Interviewer: The target is a transcriptional regulator of the Rrf2 family from Bacillota, perhaps one domain of it. The binder is a 79-residue minibinder. Here are the two starting sequences.

Target: MNKKSDYALRIIRSLQDGKMRIAPTLAKEEQIPLAFVYKILKQLSKAGIVGLERGPKGGCCLLVNLNEVSLYDLIIAMEENVHVTGCMRSDYDCEWQRVHGLCRIHGNLRAIQREIENKLRSISLMSIINDVYTGECNDKED

Starting binder: GQQQQQEDEDEEEEELEMEFDEAMEEIHRQGNEEFQELLQVIAWAFIDAIDDAEPSQKLQIYQIFLQMLQQMLQEMQAS

A model of the two together, with the target as the first chain:
């Protein structure tokens, strides 16, 4: 997860009370460079997550129920992929596979990639922003 | 040839983007409420213009909007 997704989560955290906010306020509240806030808000708007009002006093607000949007959806909106490694890309051309054929490392990483994607799809924005103990199983002794 | 022209334009565009971002941050850091409101109008106009632009138009868009921010900075220094 890159810096854009981190900043997007912070912006959404500030917007979850339902109030309209302008970009300078979000930048100040969440410690994000202002130029980045405008770029992220545009991407969030393209994804249908926030609404934008133009003008000197216009602002933004949430358009979605945070229980209905996944962390996967956010990352895709901000980064366009969630690939573990370059060879997970659909357009990847592996020289090793051209020479040697089936790559066991690629197959194992593809299986891991699917599990990661499934996990990210199972995590709502509400949960990642508001749950204090998102890794509940990690807190237990076994 | 064609590849060299594209690389020169990409480098110039990146440099103008850095200058634009820096000017925006300076106005945000130092401007009063009136300048902050004007900055928001200009910032959204820029983001919308660059998003809709053909690749050949982006360099000129950066130049135009950077000049607007530079004028704002000059006015801030005078006030």
């Amino acid at each position: 997860m890159n810096k854009k997704s981190d900043y997007a989560l912070r912006i959404i955290r500030s917007l979850q009370d339902g109030k309209m906010r302008i970009a300078p306020t979000l930048a100040k509240e969440e410690q994000i460079p202002l130029a980045f806030v405008y770029k992220i808000l545009k991407q969030l708007s393209k994804a249908g997550i926030v609404g934008l009002e133009r003008g000197p006093k216009g602002g933004c607000c949430l358009l979605v129920n945070l229980n209905e949007v996944s962390l996967y959806d956010l990352i895709i909106a901000m980064e366009e992929n969630v690939h573990v490694t370059g060879c997970m890309r659909s357009d990847y051309d592996c020289e090793w596979q051209r020479v040697h054929g089936l790559c066991r490392i690629h197959g194992n990483l593809r299986a891991i990639q699917r599990e990661i994607e499934n996990k990210l799809r199972s995590i709502s924005l509400m949960s990642i922003i508001n749950d204090v103990y998102t890794g509940e199983c990690n807190d237990k002794e076994d | 040839g064609q590849q060299q022209q594209q690389e020169d334009e990409d480098e110039e565009e990146e440099e103008l983007e850095m200058e634009f971002d820096e000017a925006m941050e300076e106005i945000h850091r130092q401007g009063n409420e009136e300048f902050q409101e004007l900055l928001q109008v200009i910032a959204w106009a820029f983001i919308d213009a660059i998003d809709d632009a053909e690749p050949s138009q982006k360099l000129q868009i950066y130049q135009i909007f950077l000049q607007m921010l530079q004028q704002m900075l000059q006015e801030m220094q005078a006030s």

How does the starting design sit?

Designer: It lays two helices against the target. On helix 1, the binder's M24 rests on the target's L34, A35 and Y38, while E17 and D21 pair with K39. On helix 2, W44 covers Y38, L41, L52 and R54, and I47 sits against Y38 and K42. Q40 and V41 face the target's loop around G55 and P56, and D48 and D51 meet its basic residues K42, K46 and R54. All of this, contacts and outcomes alike, comes from predicted structures scored at the binding interface, not from measurements. Whether any of these designs really binds is unknown.

Interviewer: Start with D21->E and A43->G together. What do the old residues do?

Designer: D21, on helix 1, touches A35 and forms a salt bridge with K39. A43, on helix 2, sits against Y38. With both mutations the modelled interaction gets weaker, so the working design stays as it is. E21 keeps the salt bridge but loses A35, and G43 makes only slight contact with Y38. Lost packing probably matters, though the pair can't say which mutation costs more.

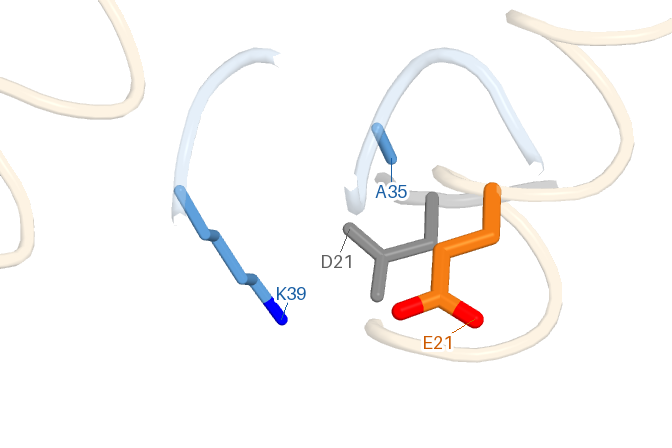
Close-up of D21->E near the target's A35 and K39, with the old side chain in gray, the new one in orange and the target's residues in blue. Here and below, any dashes link polar atoms that lie close in one sampled model; a bond that most other predictions lack is treated as absent in the text.

Interviewer: Next, V41->L with D51->Q, both on helix 2?

Designer: V41 packs on G55 and P56; D51 packs on K42 and forms a salt bridge with K46. This variant also gives a weaker modelled interaction, and it is dropped. L41 still covers G55 and P56, but Q51 now hydrogen-bonds to R54 instead. A likely factor is that neutral glutamine can't pair with a lysine's charge as aspartate does.

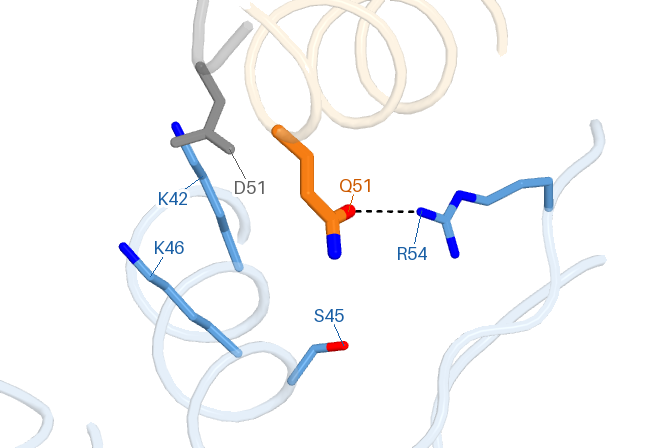
Close-up of D51->Q with the target's K42, S45, K46 and R54.

Interviewer: And E37->F with W44->D?

Designer: E37 packs on P56 and K57 and forms a salt bridge with K57. W44 is the broad aromatic contact on Y38, L41, L52 and R54. The modelled interaction gets far weaker, and the working design is unchanged. The prediction no longer places this variant reliably, so there are no new contacts to read. Putting a small charged side chain where a large aromatic one met a largely greasy patch is a plausible cause, but E37->F may contribute.

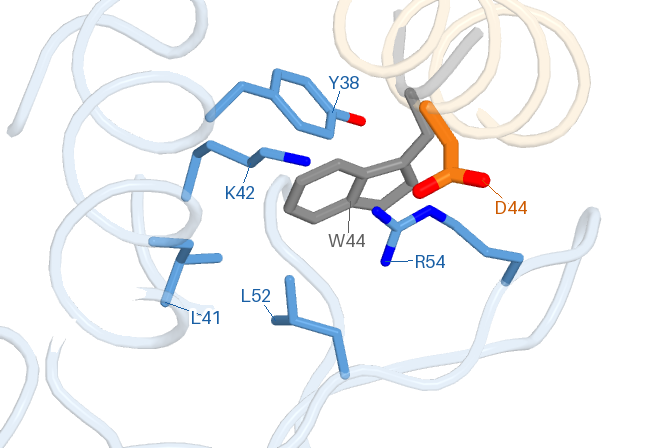
Close-up of W44->D, laid onto the earlier design's pose, with the target's Y38, L41, K42, L52 and R54.

Interviewer: What about E25->F and Q40->I?

Designer: E25, on helix 1, packs on P33 and L34, and its side chain hydrogen-bonds to the backbone of L34 and A35. Q40 packs on I22 and Y38 and reaches the backbone of A23, G55, P56 and G58. Together the mutations make the modelled interaction weaker, so neither is kept. F25 and I40 make only slight contacts, and neither side chain can hydrogen-bond. Losing those polar links to the target's backbone probably hurts.

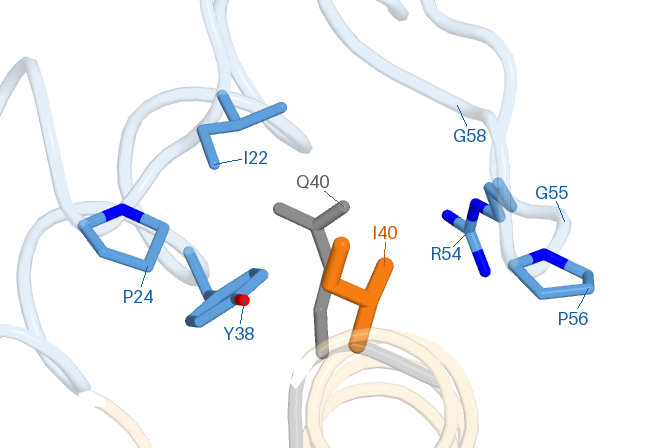
Close-up of Q40->I with the target's I22, P24, Y38, R54, G55, P56 and G58.

Interviewer: Now a single mutation, L39->R. Does L39 do much?

Designer: Not directly: it sits on helix 2 and only grazes L34 and Y38. Yet the modelled interaction gets far weaker, and L39 stays. The variant has no reliable predicted placement, so its contacts explain nothing. One inference is that a long, charged side chain is poorly tolerated where a greasy one sat.

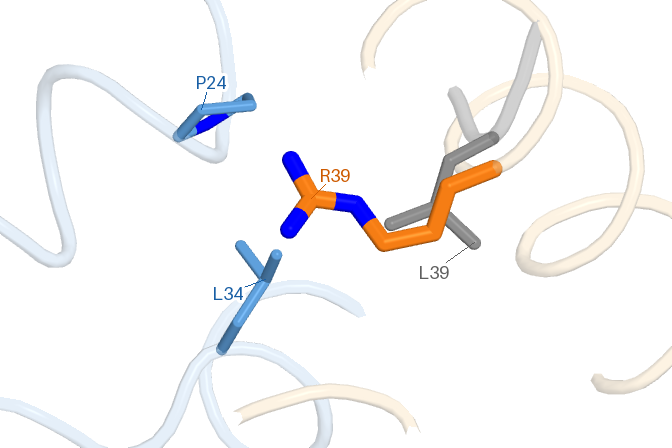
Close-up of L39->R with the target's P24 and L34.

Interviewer: A43->E with D51->N?

Designer: A43 is the small residue against Y38, and D51 is the partner of K42 and K46. Here too the modelled interaction becomes far weaker, and the working design holds. Again the pose can't be trusted. The larger, charged E43 may not suit the space beside Y38, and N51 gives up a negative charge facing lysines; the two effects can't be separated.

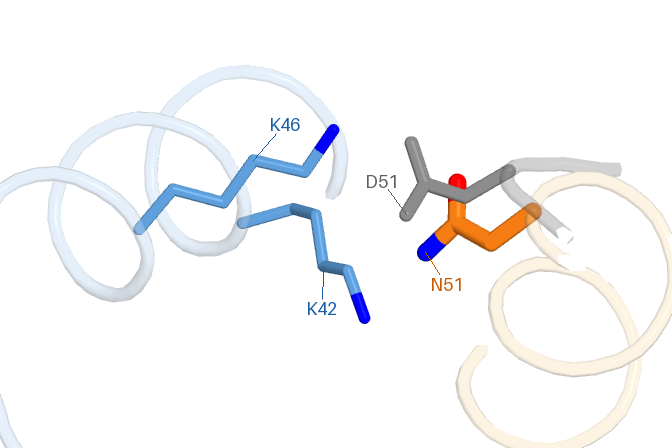
Close-up of D51->N, laid onto the earlier design's pose, with the target's K42 and K46.

Interviewer: E37->D keeps the charge but shortens the side chain. What happens?

Designer: E37 touches P56 and K57 and pairs with K57. The modelled interaction stays about level, so the mutation isn't carried forward. D37 makes only a light contact with P56 and loses the salt bridge, perhaps because it is shorter. That contact seems to carry little weight by itself.

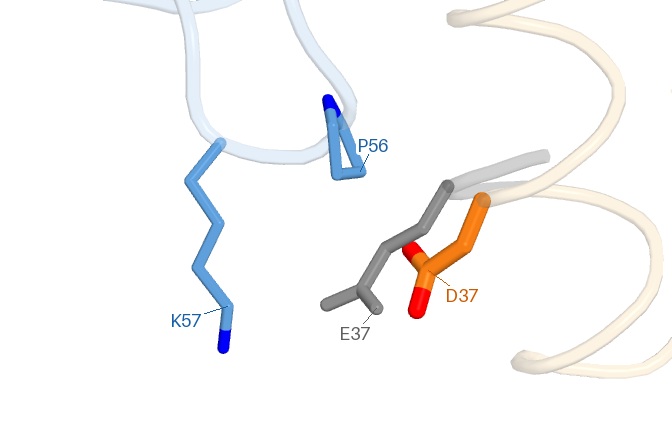
Close-up of E37->D with the target's P56 and K57.

Interviewer: Then Q36->L with I47->V?

Designer: Q36, on helix 2, barely meets P24, while I47 packs on Y38 and K42. The modelled interaction gets stronger, and both mutations enter the working design. L36 has no steady target contact; V47 keeps Y38 and K42 and adds K39. Q40 also gains a hydrogen bond to Y38, though E25 no longer packs on L34. The slimmer valine may fit better, but the contacts don't show how much L36 contributes.

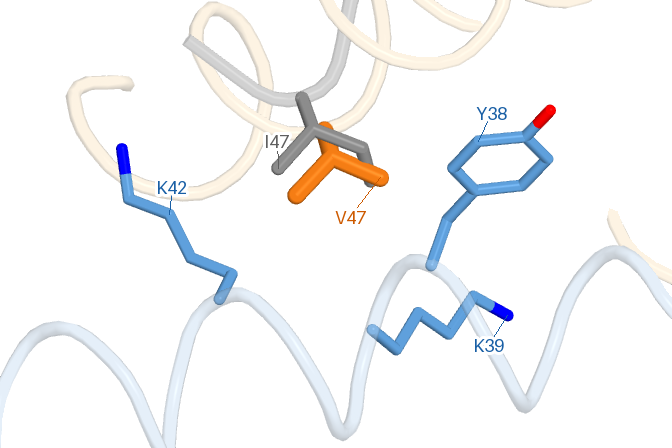
Close-up of I47->V with the target's Y38, K39 and K42.

Interviewer: On that new background, Q40->N?

Designer: Q40 now packs on and hydrogen-bonds to Y38, and its side chain also reaches the backbone of G55, P56 and G58. With asparagine the modelled interaction gets stronger again, and N40 joins the working design. N40 keeps all those hydrogen bonds while giving up the packing on Y38. Elsewhere, H28 gains a hydrogen bond to the backbone of P24, and E33 a salt bridge with K57. The shorter amide probably meets the same polar needs with less bulk.

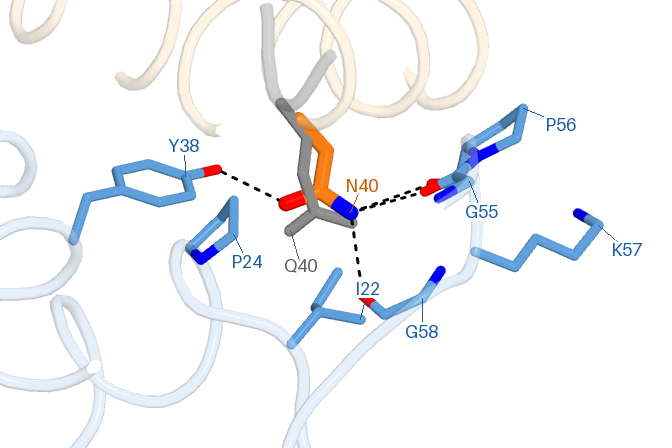
Close-up of Q40->N with the target's I22, P24, Y38, G55, P56, K57 and G58.

Interviewer: F20->M and D51->E?

Designer: F20, on helix 1, has no steady target contact. D51 packs on K42 and K46 and pairs with K46. The modelled interaction gets weaker, and the working design stays put. E51 forms salt bridges with both lysines but loses the packing, and M20 still touches nothing on the target. The contacts don't settle the cause, since the charge pairing looks intact.

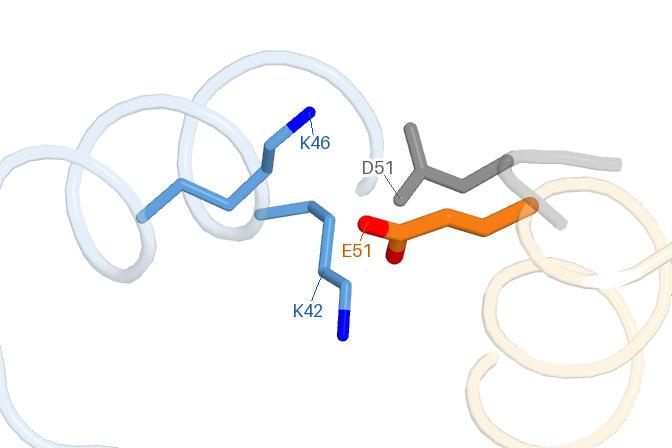
Close-up of D51->E with the target's K42 and K46.

Interviewer: V41->Q along with M68->R?

Designer: V41 covers G55 and P56; M68, on helix 3, has no steady target contact. The modelled interaction gets far weaker, so both are left out. Q41 keeps P56 only, E33 and E37 lose their salt bridges with K57, and N40 loses its hydrogen bond to G55. A polar side chain may suit this loop contact poorly, but M68->R clouds the reading.

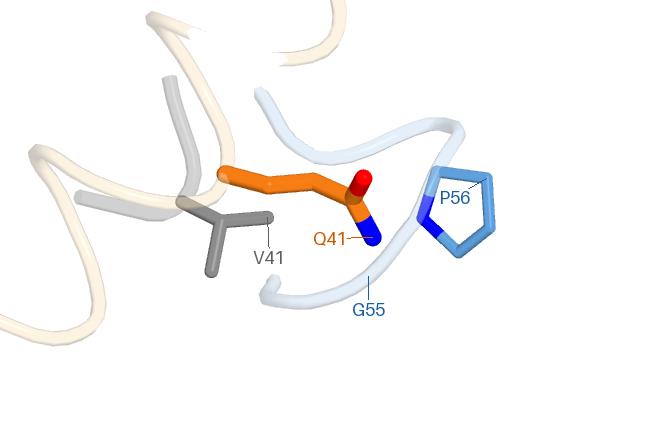
Close-up of V41->Q with the target's G55 and P56.

Interviewer: A43->G again, this time with D51->E?

Designer: A43 packs on Y38, and D51 on K42 and K46, with its salt bridge to K46. This pair leaves the modelled interaction far weaker, and neither mutation is adopted. G43 only skims Y38, and E51 pairs with K42 rather than K46. Glycine's missing side chain, and the flexibility it brings to a helix, may be part of the reason.

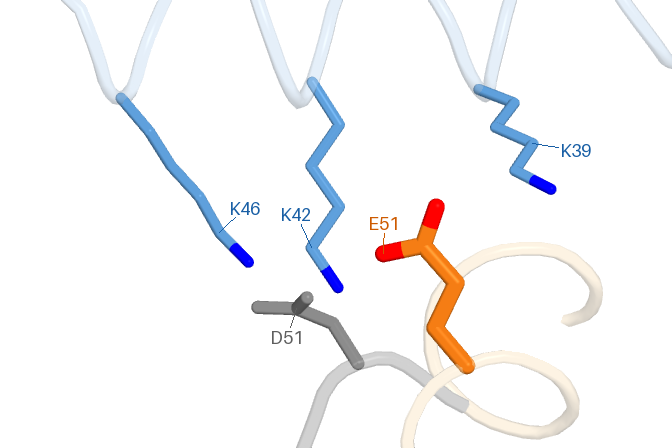
Close-up of D51->E with the target's K39, K42 and K46.

Interviewer: D48->F, by itself?

Designer: D48 forms salt bridges with K42 and R54. Without it, the modelled interaction gets weaker, and D48 remains. F48 packs on K42 and R54, but W44 loses its contact with R54, and E33 and E37 lose K57. Aromatic contact apparently doesn't make up for the lost negative charge between two basic residues.

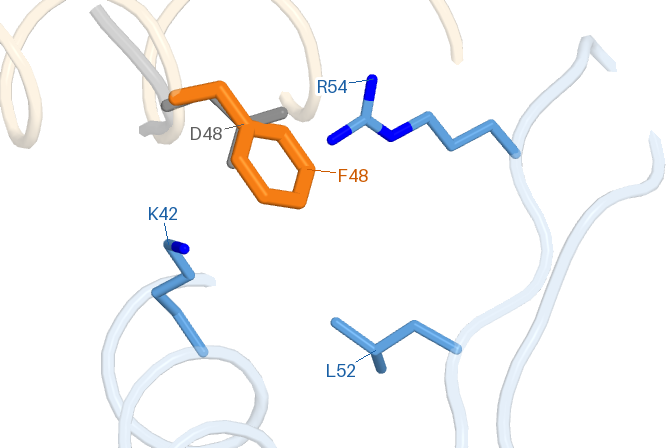
Close-up of D48->F with the target's K42, L52 and R54.

Interviewer: E25->D with V41->M?

Designer: E25 now packs on P33 and hydrogen-bonds to the backbone of L34; V41 rests on G55 and P56. The modelled interaction weakens, and the working design carries on unchanged. M41 keeps both loop contacts, while D25 only brushes P33 and L34. The shorter acid may fall short, though methionine's part is unclear.

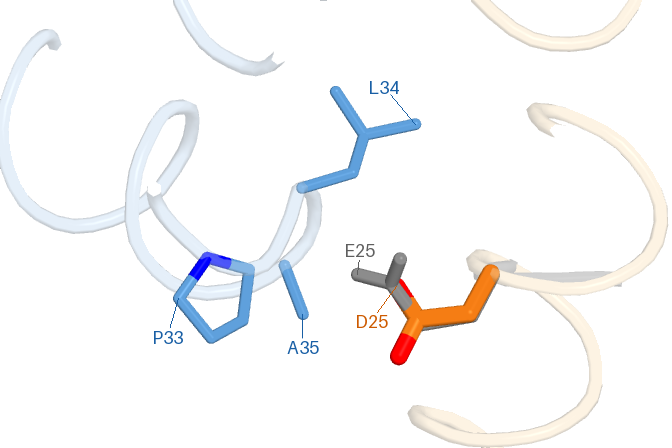
Close-up of E25->D with the target's P33, L34 and A35.

Interviewer: E25->R and V47->F?

Designer: E25 has the P33 and L34 contacts just described, and V47 packs on Y38 and K42. Once more the modelled interaction is weaker, and both mutations are set aside. R25 has no steady contact. F47 reaches A35, Y38 and K39 but leaves K42. More aromatic surface doesn't rescue the pair, and the loss of E25's contacts is a likely contributor.

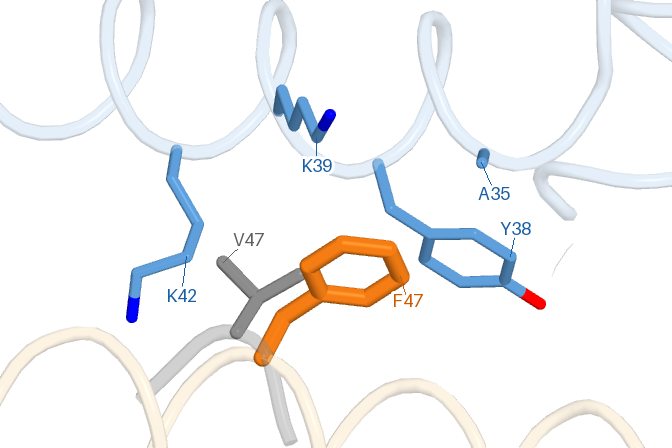
Close-up of V47->F with the target's A35, Y38, K39 and K42.

Interviewer: Can V41->Q be judged alone?

Designer: Yes, this variant isolates it. V41 packs on G55 and P56, and replacing it makes the modelled interaction far weaker, so valine stays. Q41 still touches both residues, but E33 and E37 lose their salt bridges with K57. Polarity at a greasy contact is the likely problem.

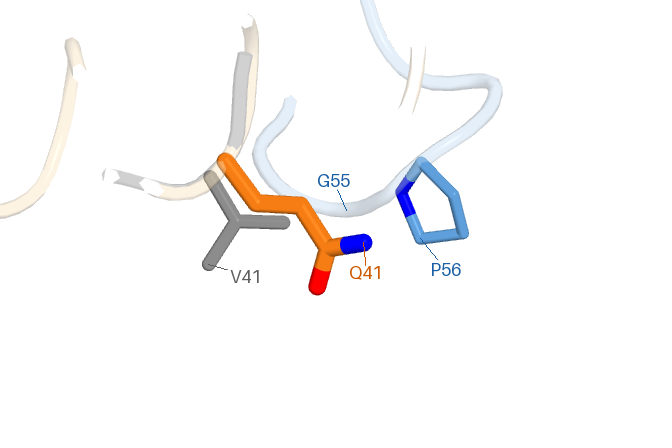
Close-up of V41->Q with the target's G55 and P56.

Interviewer: And E25->D with L39->W?

Designer: E25 holds P33 and the backbone of L34; L39 lightly touches L34 and Y38. The modelled interaction gets far weaker, and the working design stands. D25 keeps the hydrogen bond but not the packing, and W39 makes the same light contacts as leucine. N40 loses its links to G55 and P56, and E33 loses K57. Tryptophan's bulk may disturb the fit, but the pair leaves that open.

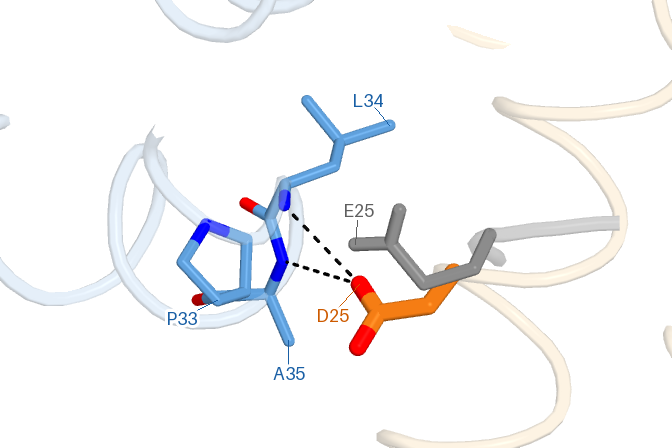
Close-up of E25->D with the target's P33, L34 and A35.

Interviewer: So which design comes out best overall?

Designer: The one carrying Q36->L, I47->V and Q40->N. Its modelled interaction is far stronger than the starting design's, and its interface is confidently predicted.

Final binder: GQQQQQEDEDEEEEELEMEFDEAMEEIHRQGNEEFLELLNVIAWAFVDAIDDAEPSQKLQIYQIFLQMLQQMLQEMQAS

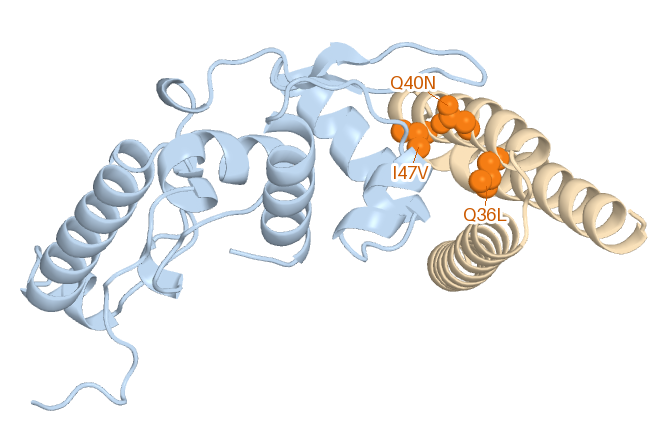
The whole final complex, with the target in pale blue, the binder in pale orange and the side chains that differ from the start as orange spheres.

Interviewer: What does this target want from a binder?

Designer: The predictions favor a greasy center with acids around it. W44 covers Y38, L41, L52 and R54, and M24 covers L34, A35 and Y38; M24 is never varied, and W44 only alongside E37. At 41, valine suits G55 and P56: glutamine is clearly poor, while leucine and methionine appear only in weaker pairs. At 47, valine is favored, though it arrives with L36. At 43, small alanine looks best, as glycine and glutamate both sit in weaker pairs.

At 40, a compact amide is favored, reaching Y38 and the loop's backbone. Acids suit the basic residues: D48 for K42 and R54, and probably D51 for K42 and K46, since every replacement there comes in a weaker pair. E25 also looks worth keeping, with the same caveat. E37 is more forgiving, at least toward aspartate.

Avoid arginine at 39, even though leucine there hardly touches the target, and avoid trading D48's charge for an aromatic ring.